Editing a minibinder against a Curtobacterium MarR regulator

The target was a MarR family DNA-binding transcriptional regulator from Curtobacterium.

Target sequence: MSAQDRLEFFDALVRTQIAVWNAADTAVTAASGLSLGSVTALRVVDGRGGTARVQDVAETVVITVGAASKVVDRLEREGCVRRVPHPDDRRSSRLEVTPEGARALAVARAALDGALEAATAGVPAAHLEQVRAVLARIRRGD

Starting binder sequence: EERTEEEFREELEDIFEEIQELMENFYNLVKRSGDTSKEAAEILYLLFKAYLQLRFLLSAGNVDEEDVEEVKRMYYRAKRLVEEFEEKLKKQ

Backbone model:
């Protein structure tokens, strides 16, 4: 694989991510009132089952801790997430999805699923699985 | 006198549009020139990082001047590198 081929692959990843994100953001916002950025952070918190920290959000979405903290602050103000102090207050909080956040996330997930289905409609499921496996291998450094 | 959060958000939105345009223009420049250097890949990466940061900041609450300055530093670094890259191509 040439240097040109690697650059074209990188650009395709970036352009695809941007296009799919924008379509999903439109659908999720229309259905739930939450931006896809907020929903993505909420999904990270939900997936951790009450053990999430702001840095888990930052690492997953590849942004600074400061930016992640401000997204979480927005979710807290909107009642979707709450910060749970450690009993000893060891300089960290844990994040939990509230019942209100869980309901909003359910609506957002349905809209996200529809948008992703539309974005991938022309691609056989077997090909999507192969692409997912290759991307996972690249992330692991295999 | 002091800038508001709304003004910070407007500035972030302006930079967001500029980044998307610069990414598109730079990719087309690299494609037309046939240049395959690691420098071109690094510039695209820096633009994408600024884009990601901006996308999440626009979803955030209480954006402030520090957020704008951080994104500006990322963006203007990438933009300067694009300009230097273009100058090298003109000298060929």

All structures and effects on binding were computed, and none was measured experimentally.

Bearing the L52N/N62Q edits, the binder was predicted to bind more strongly than the starting design. In helix 2, L52 had only grazed target V62 and I63, whereas N52 hydrogen-bonded to the backbone of target V61 and V62. Loop residue 62 stayed peripheral. The new bonds may explain the gain, though neither edit was tested alone. This variant became the template, the base for further edits.

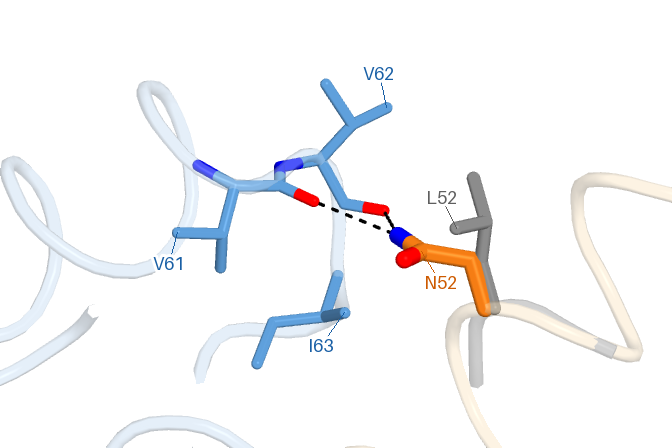
L52N beside target V61, V62 and I63, with the old side chain gray, the new one orange and target residues blue. Only one of the repeated predictions is pictured each time, with dashes for its possible hydrogen bonds; the text follows the consensus of the predictions, so the two can differ.

The F56A/S59D variant was modeled to bind less tightly than the template. Both edits lay in helix 2. F56 had nestled among target W21, G37, T40, V61, I63 and V71, while alanine reached only I63. D59 kept serine's hydrogen bond to target S35 and added one from its backbone to target R74. Emptying a largely hydrophobic pocket seemed the likelier cost.

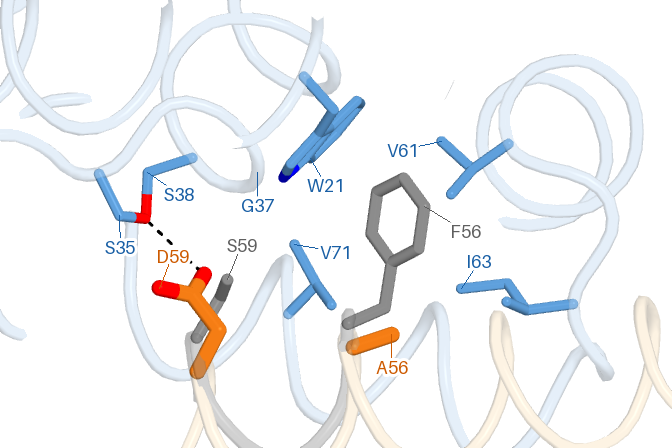
F56A/S59D with target W21, S35, G37, V61, I63 and V71.

In the prediction, S59H/A60W engaged the target far less strongly than the template did. The small S59 and A60 had fitted against target G37, K70 and V71 at the end of helix 2. The variant could not be placed reliably, so crowding by the larger rings was only an inference.

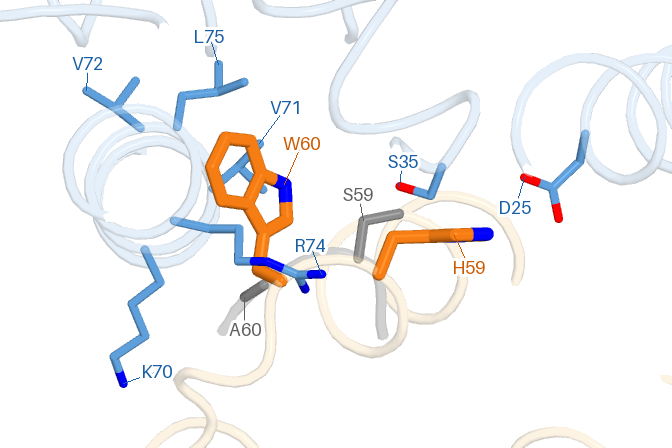
S59H/A60W laid onto the template's pose, near target S35, K70, V71 and R74.

Computed for R55A: far weaker binding. In helix 2, R55 had hydrogen-bonded to target Q17 and rested against target W21. Alanine still touched W21 but lost the bond, and new hydrogen bonds elsewhere apparently did not compensate.

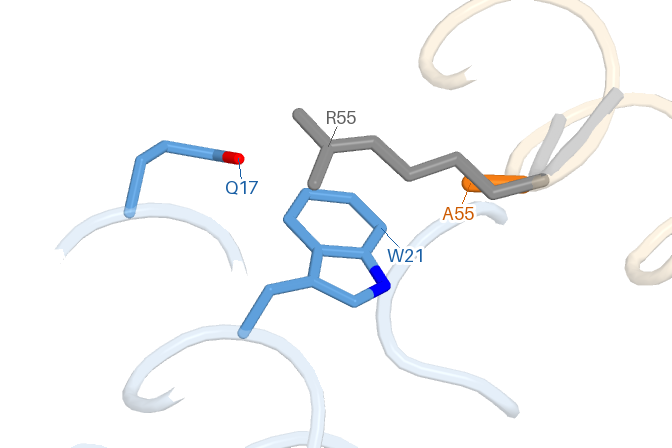
R55A with target Q17 and W21.

With Y27W/F56W, the binder was expected to bind far less strongly. Y27 in helix 1 had lain against target D11 and R15, and F56 had occupied the pocket beside target W21. Tryptophan may have been too bulky at either site, but the model gave no dependable pose to check.

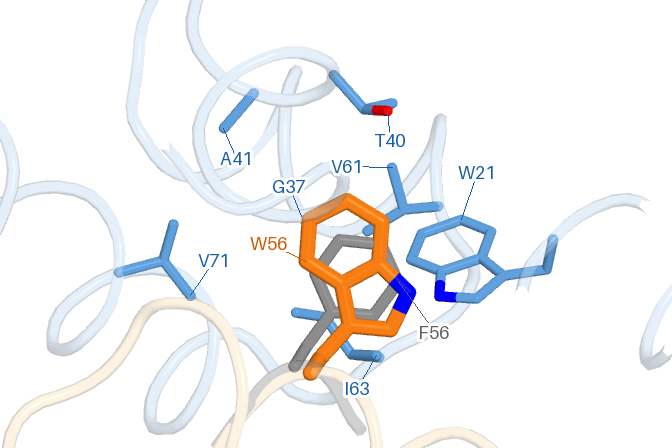
F56W among target W21, G37, V61, I63 and V71.

The Y27I/A60G variant was predicted to bind less tightly than the template. I27 retained target D11 but lost R15, and G60 only brushed target K70 and V71, where alanine had fitted closely. Both edits reduced local packing, and glycine can also loosen a helix, so either could have been responsible.

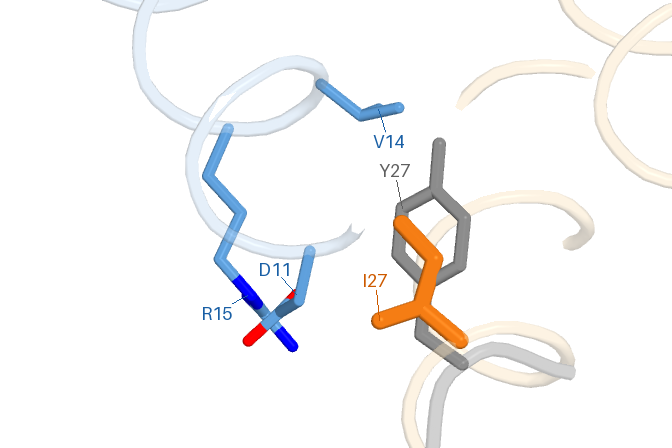
Y27I with target D11, V14 and R15.

As modeled, R55Q engaged the target far less strongly than the template did. Glutamine preserved both the hydrogen bond to target Q17 and the contact with target W21, so the contacts did not explain the drop. Arginine's flat, charged tip may suit the neighboring aromatic ring better than a neutral amide does.

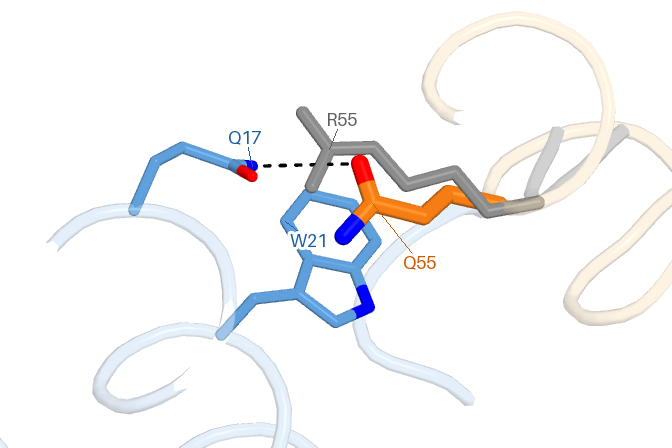
R55Q with target Q17 and W21.

Computed for Y45I/R55K: weaker binding. In helix 2, I45 settled against target F10, which tyrosine had scarcely reached, while K55 maintained the contacts with target Q17 and W21. The loss was milder than with alanine or glutamine, suggesting that positive charge replaced part of arginine's contribution, although Y45I clouded the comparison.

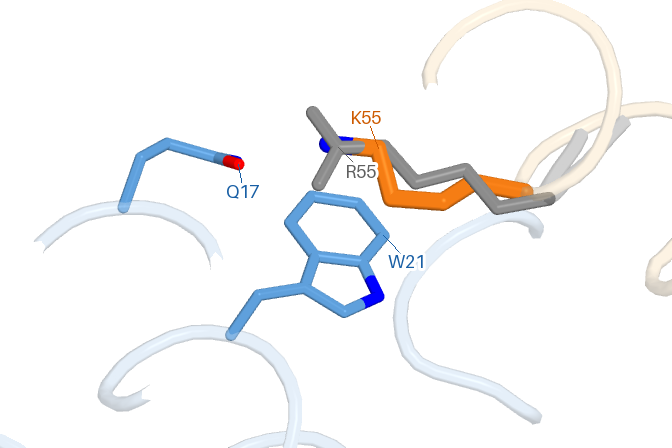
R55K with target Q17 and W21.

Bearing L44M, the binder had essentially unchanged predicted affinity. Leucine and methionine both leaned on target F10 from helix 2, consistent with a site that accepts similarly sized hydrophobic side chains. The template kept leucine.

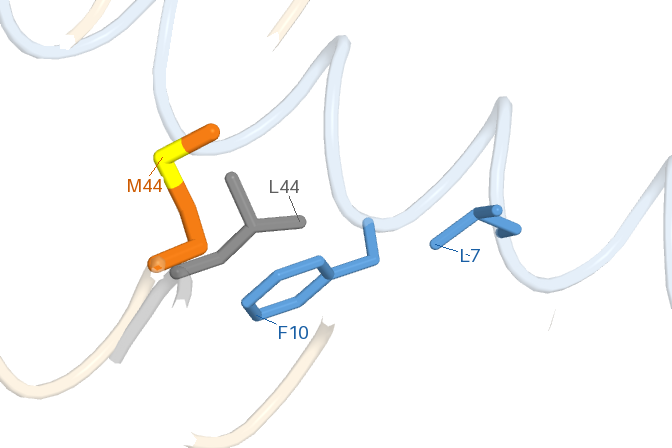
L44M with target L7 and F10.

The S59D variant was predicted to bind more tightly than the template, and replaced it. D59 kept the hydrogen bond to target S35, and its backbone bonded to target R74. The binder's A60 backbone and Q62 also gained hydrogen bonds to target R77. A negative charge plausibly suited this basic patch, though D59 formed no salt bridge. The result pointed to F56A as the harmful edit in F56A/S59D.

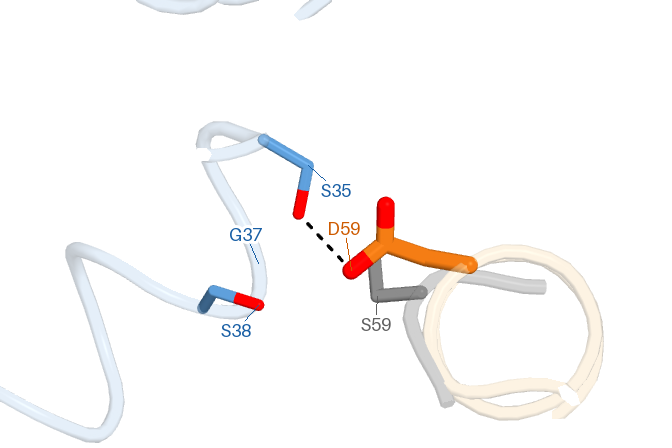
S59D with target S35, G37 and S38.

In the model, Q53L/R55I engaged the target far less strongly than the new template did. Q53 in helix 2 had hydrogen-bonded to both the backbone and side chain of target T64, whereas leucine offered only packing against target I63 and T64. I55 still met target W21 but lost the bond to Q17. Removing these polar contacts probably outweighed a new salt bridge between binder D59 and target R74.

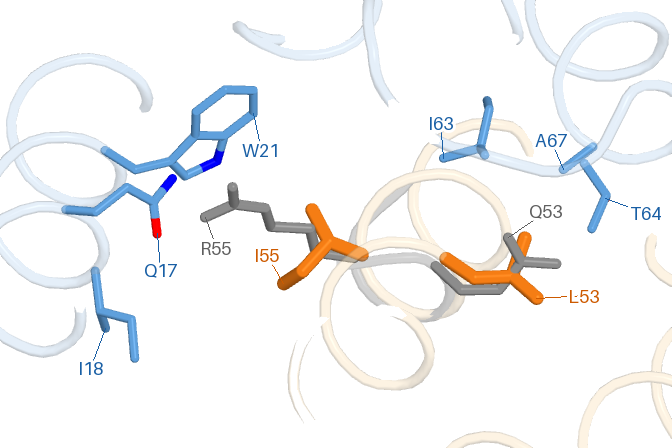
Q53L/R55I with target Q17, W21, I63 and T64.

Computed for V30A/Q53E: tighter binding. E53 preserved both hydrogen bonds to target T64. In helix 1, A30 largely withdrew from target L7, while the binder's loop residue T36 gained hydrogen bonds to the backbone of target A3 and Q4. The smaller alanine may have let that loop settle, or glutamate may have been a better hydrogen-bond acceptor, but the effects were not separated. Both edits entered the template.

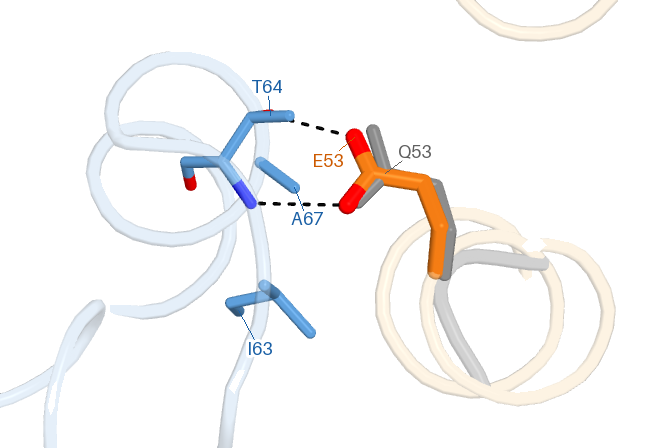
Q53E with target I63, T64 and A67.

Carrying F56Y/E70T, the binder was expected to bind with about the same strength. Y56 met the same pocket residues as phenylalanine, suggesting room for a hydroxyl. In helix 3, T70 gave up most of glutamate's contact with target T64. Neither edit was retained.

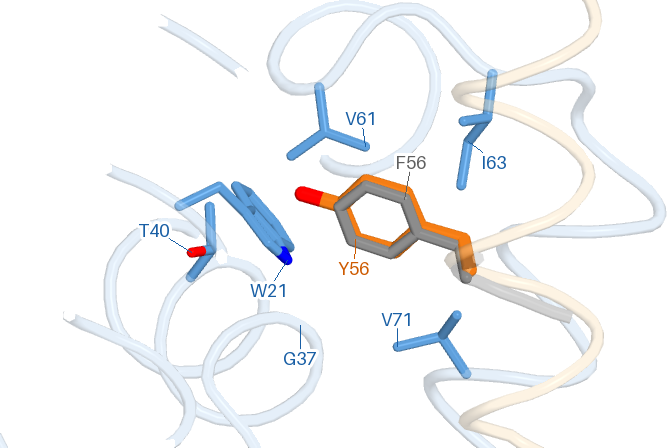
F56Y among target W21, G37, V61, I63 and V71.

The E53M/E70S variant was modeled to bind less tightly than the template. M53 lay against target T64 and A67 without glutamate's hydrogen bonds, and S70 made no lasting target contact. Since a shorter residue 70 had been tolerated in the preceding variant, the lost bonds at binder position 53 were the likelier cause.

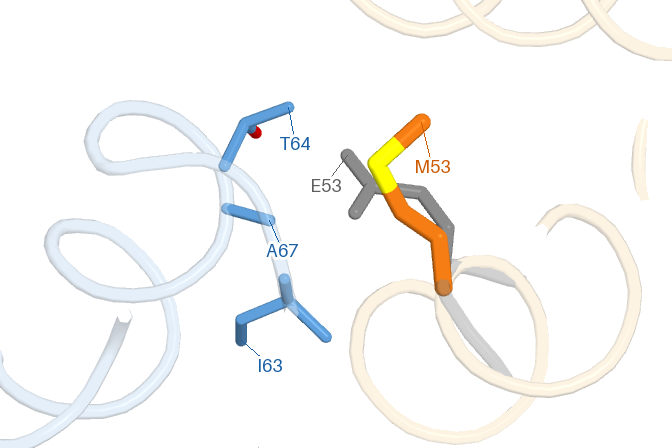
E53M with target I63, T64 and A67.

The A41W variant was predicted to engage the target about as strongly as the template did. A41 in helix 2 had only skimmed target L7 and F10, whereas tryptophan rested against target R6 and F10. The added contact brought no evident benefit, and alanine stayed.

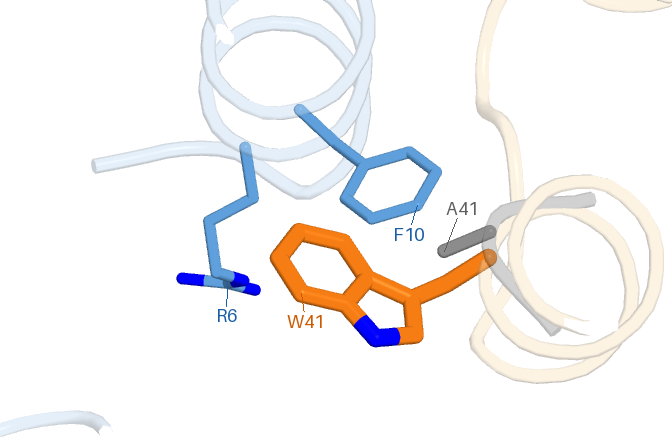
A41W with target R6 and F10.

Computed for E53D: weaker binding. Aspartate kept both hydrogen bonds to target T64, but the binder's T36 lost its bonds to the backbone of target A3 and Q4. Reaching T64 with a shorter side chain may have shifted the binder at that loop's expense.

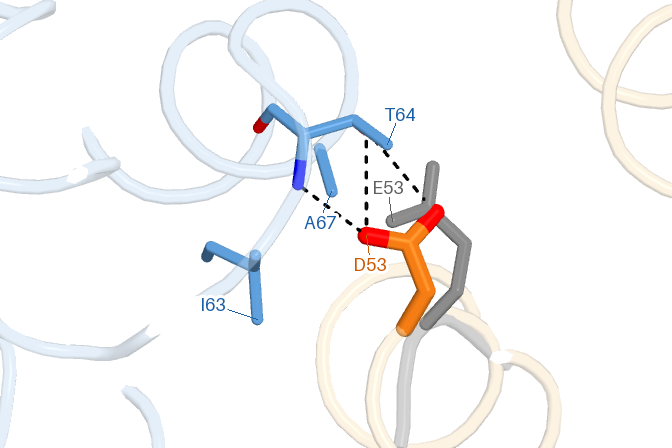
E53D with target I63, T64 and A67.

The best design overall was the template carrying V30A/L52N/Q53E/S59D/N62Q. It was predicted to bind far better than the starting design, with a confidently modeled interface.

Final binder sequence: EERTEEEFREELEDIFEEIQELMENFYNLAKRSGDTSKEAAEILYLLFKAYNELRFLLDAGQVDEEDVEEVKRMYYRAKRLVEEFEEKLKKQ

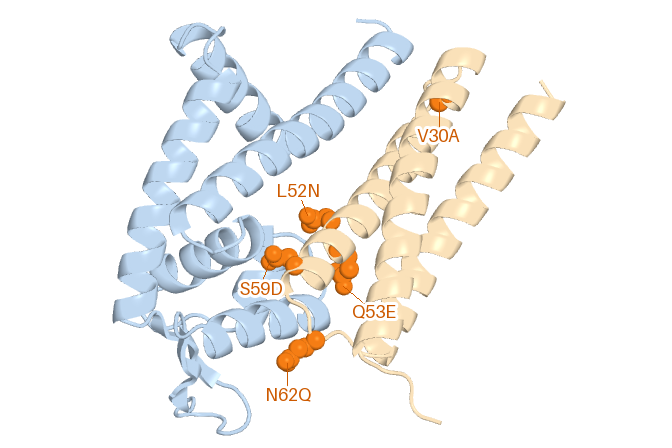
The final complex, with the target pale blue, the binder pale orange and side chains that differ from the start as orange spheres.

The predictions favored an interface carried by binder helix 2. They preferred arginine at 55 against target Q17 and W21, and phenylalanine or tyrosine at 56 in the hydrophobic pocket. Polar side chains suited the target's V62–T64 loop, with asparagine at binder position 52 and glutamate at 53, although each arrived with a second edit. Aspartate at 59 and alanine at 60 suited the region around target S35, R74 and R77. Hydrophobic binder residues L44, F48 and Y51 covered target F10, V14 and I18, while binder E24 paired with target R15, and binder D64 and D67 with target K70. Of these supporting positions, only 44 was varied.

The predictions disfavored every replacement tried for binder R55, as well as alanine at 56 and aspartate at 53. Paired edits also argued, less directly, against hydrophobic residues at 53, large rings at 59 and 60, tryptophans at 27 and 56, and trimming 27 and 60 together.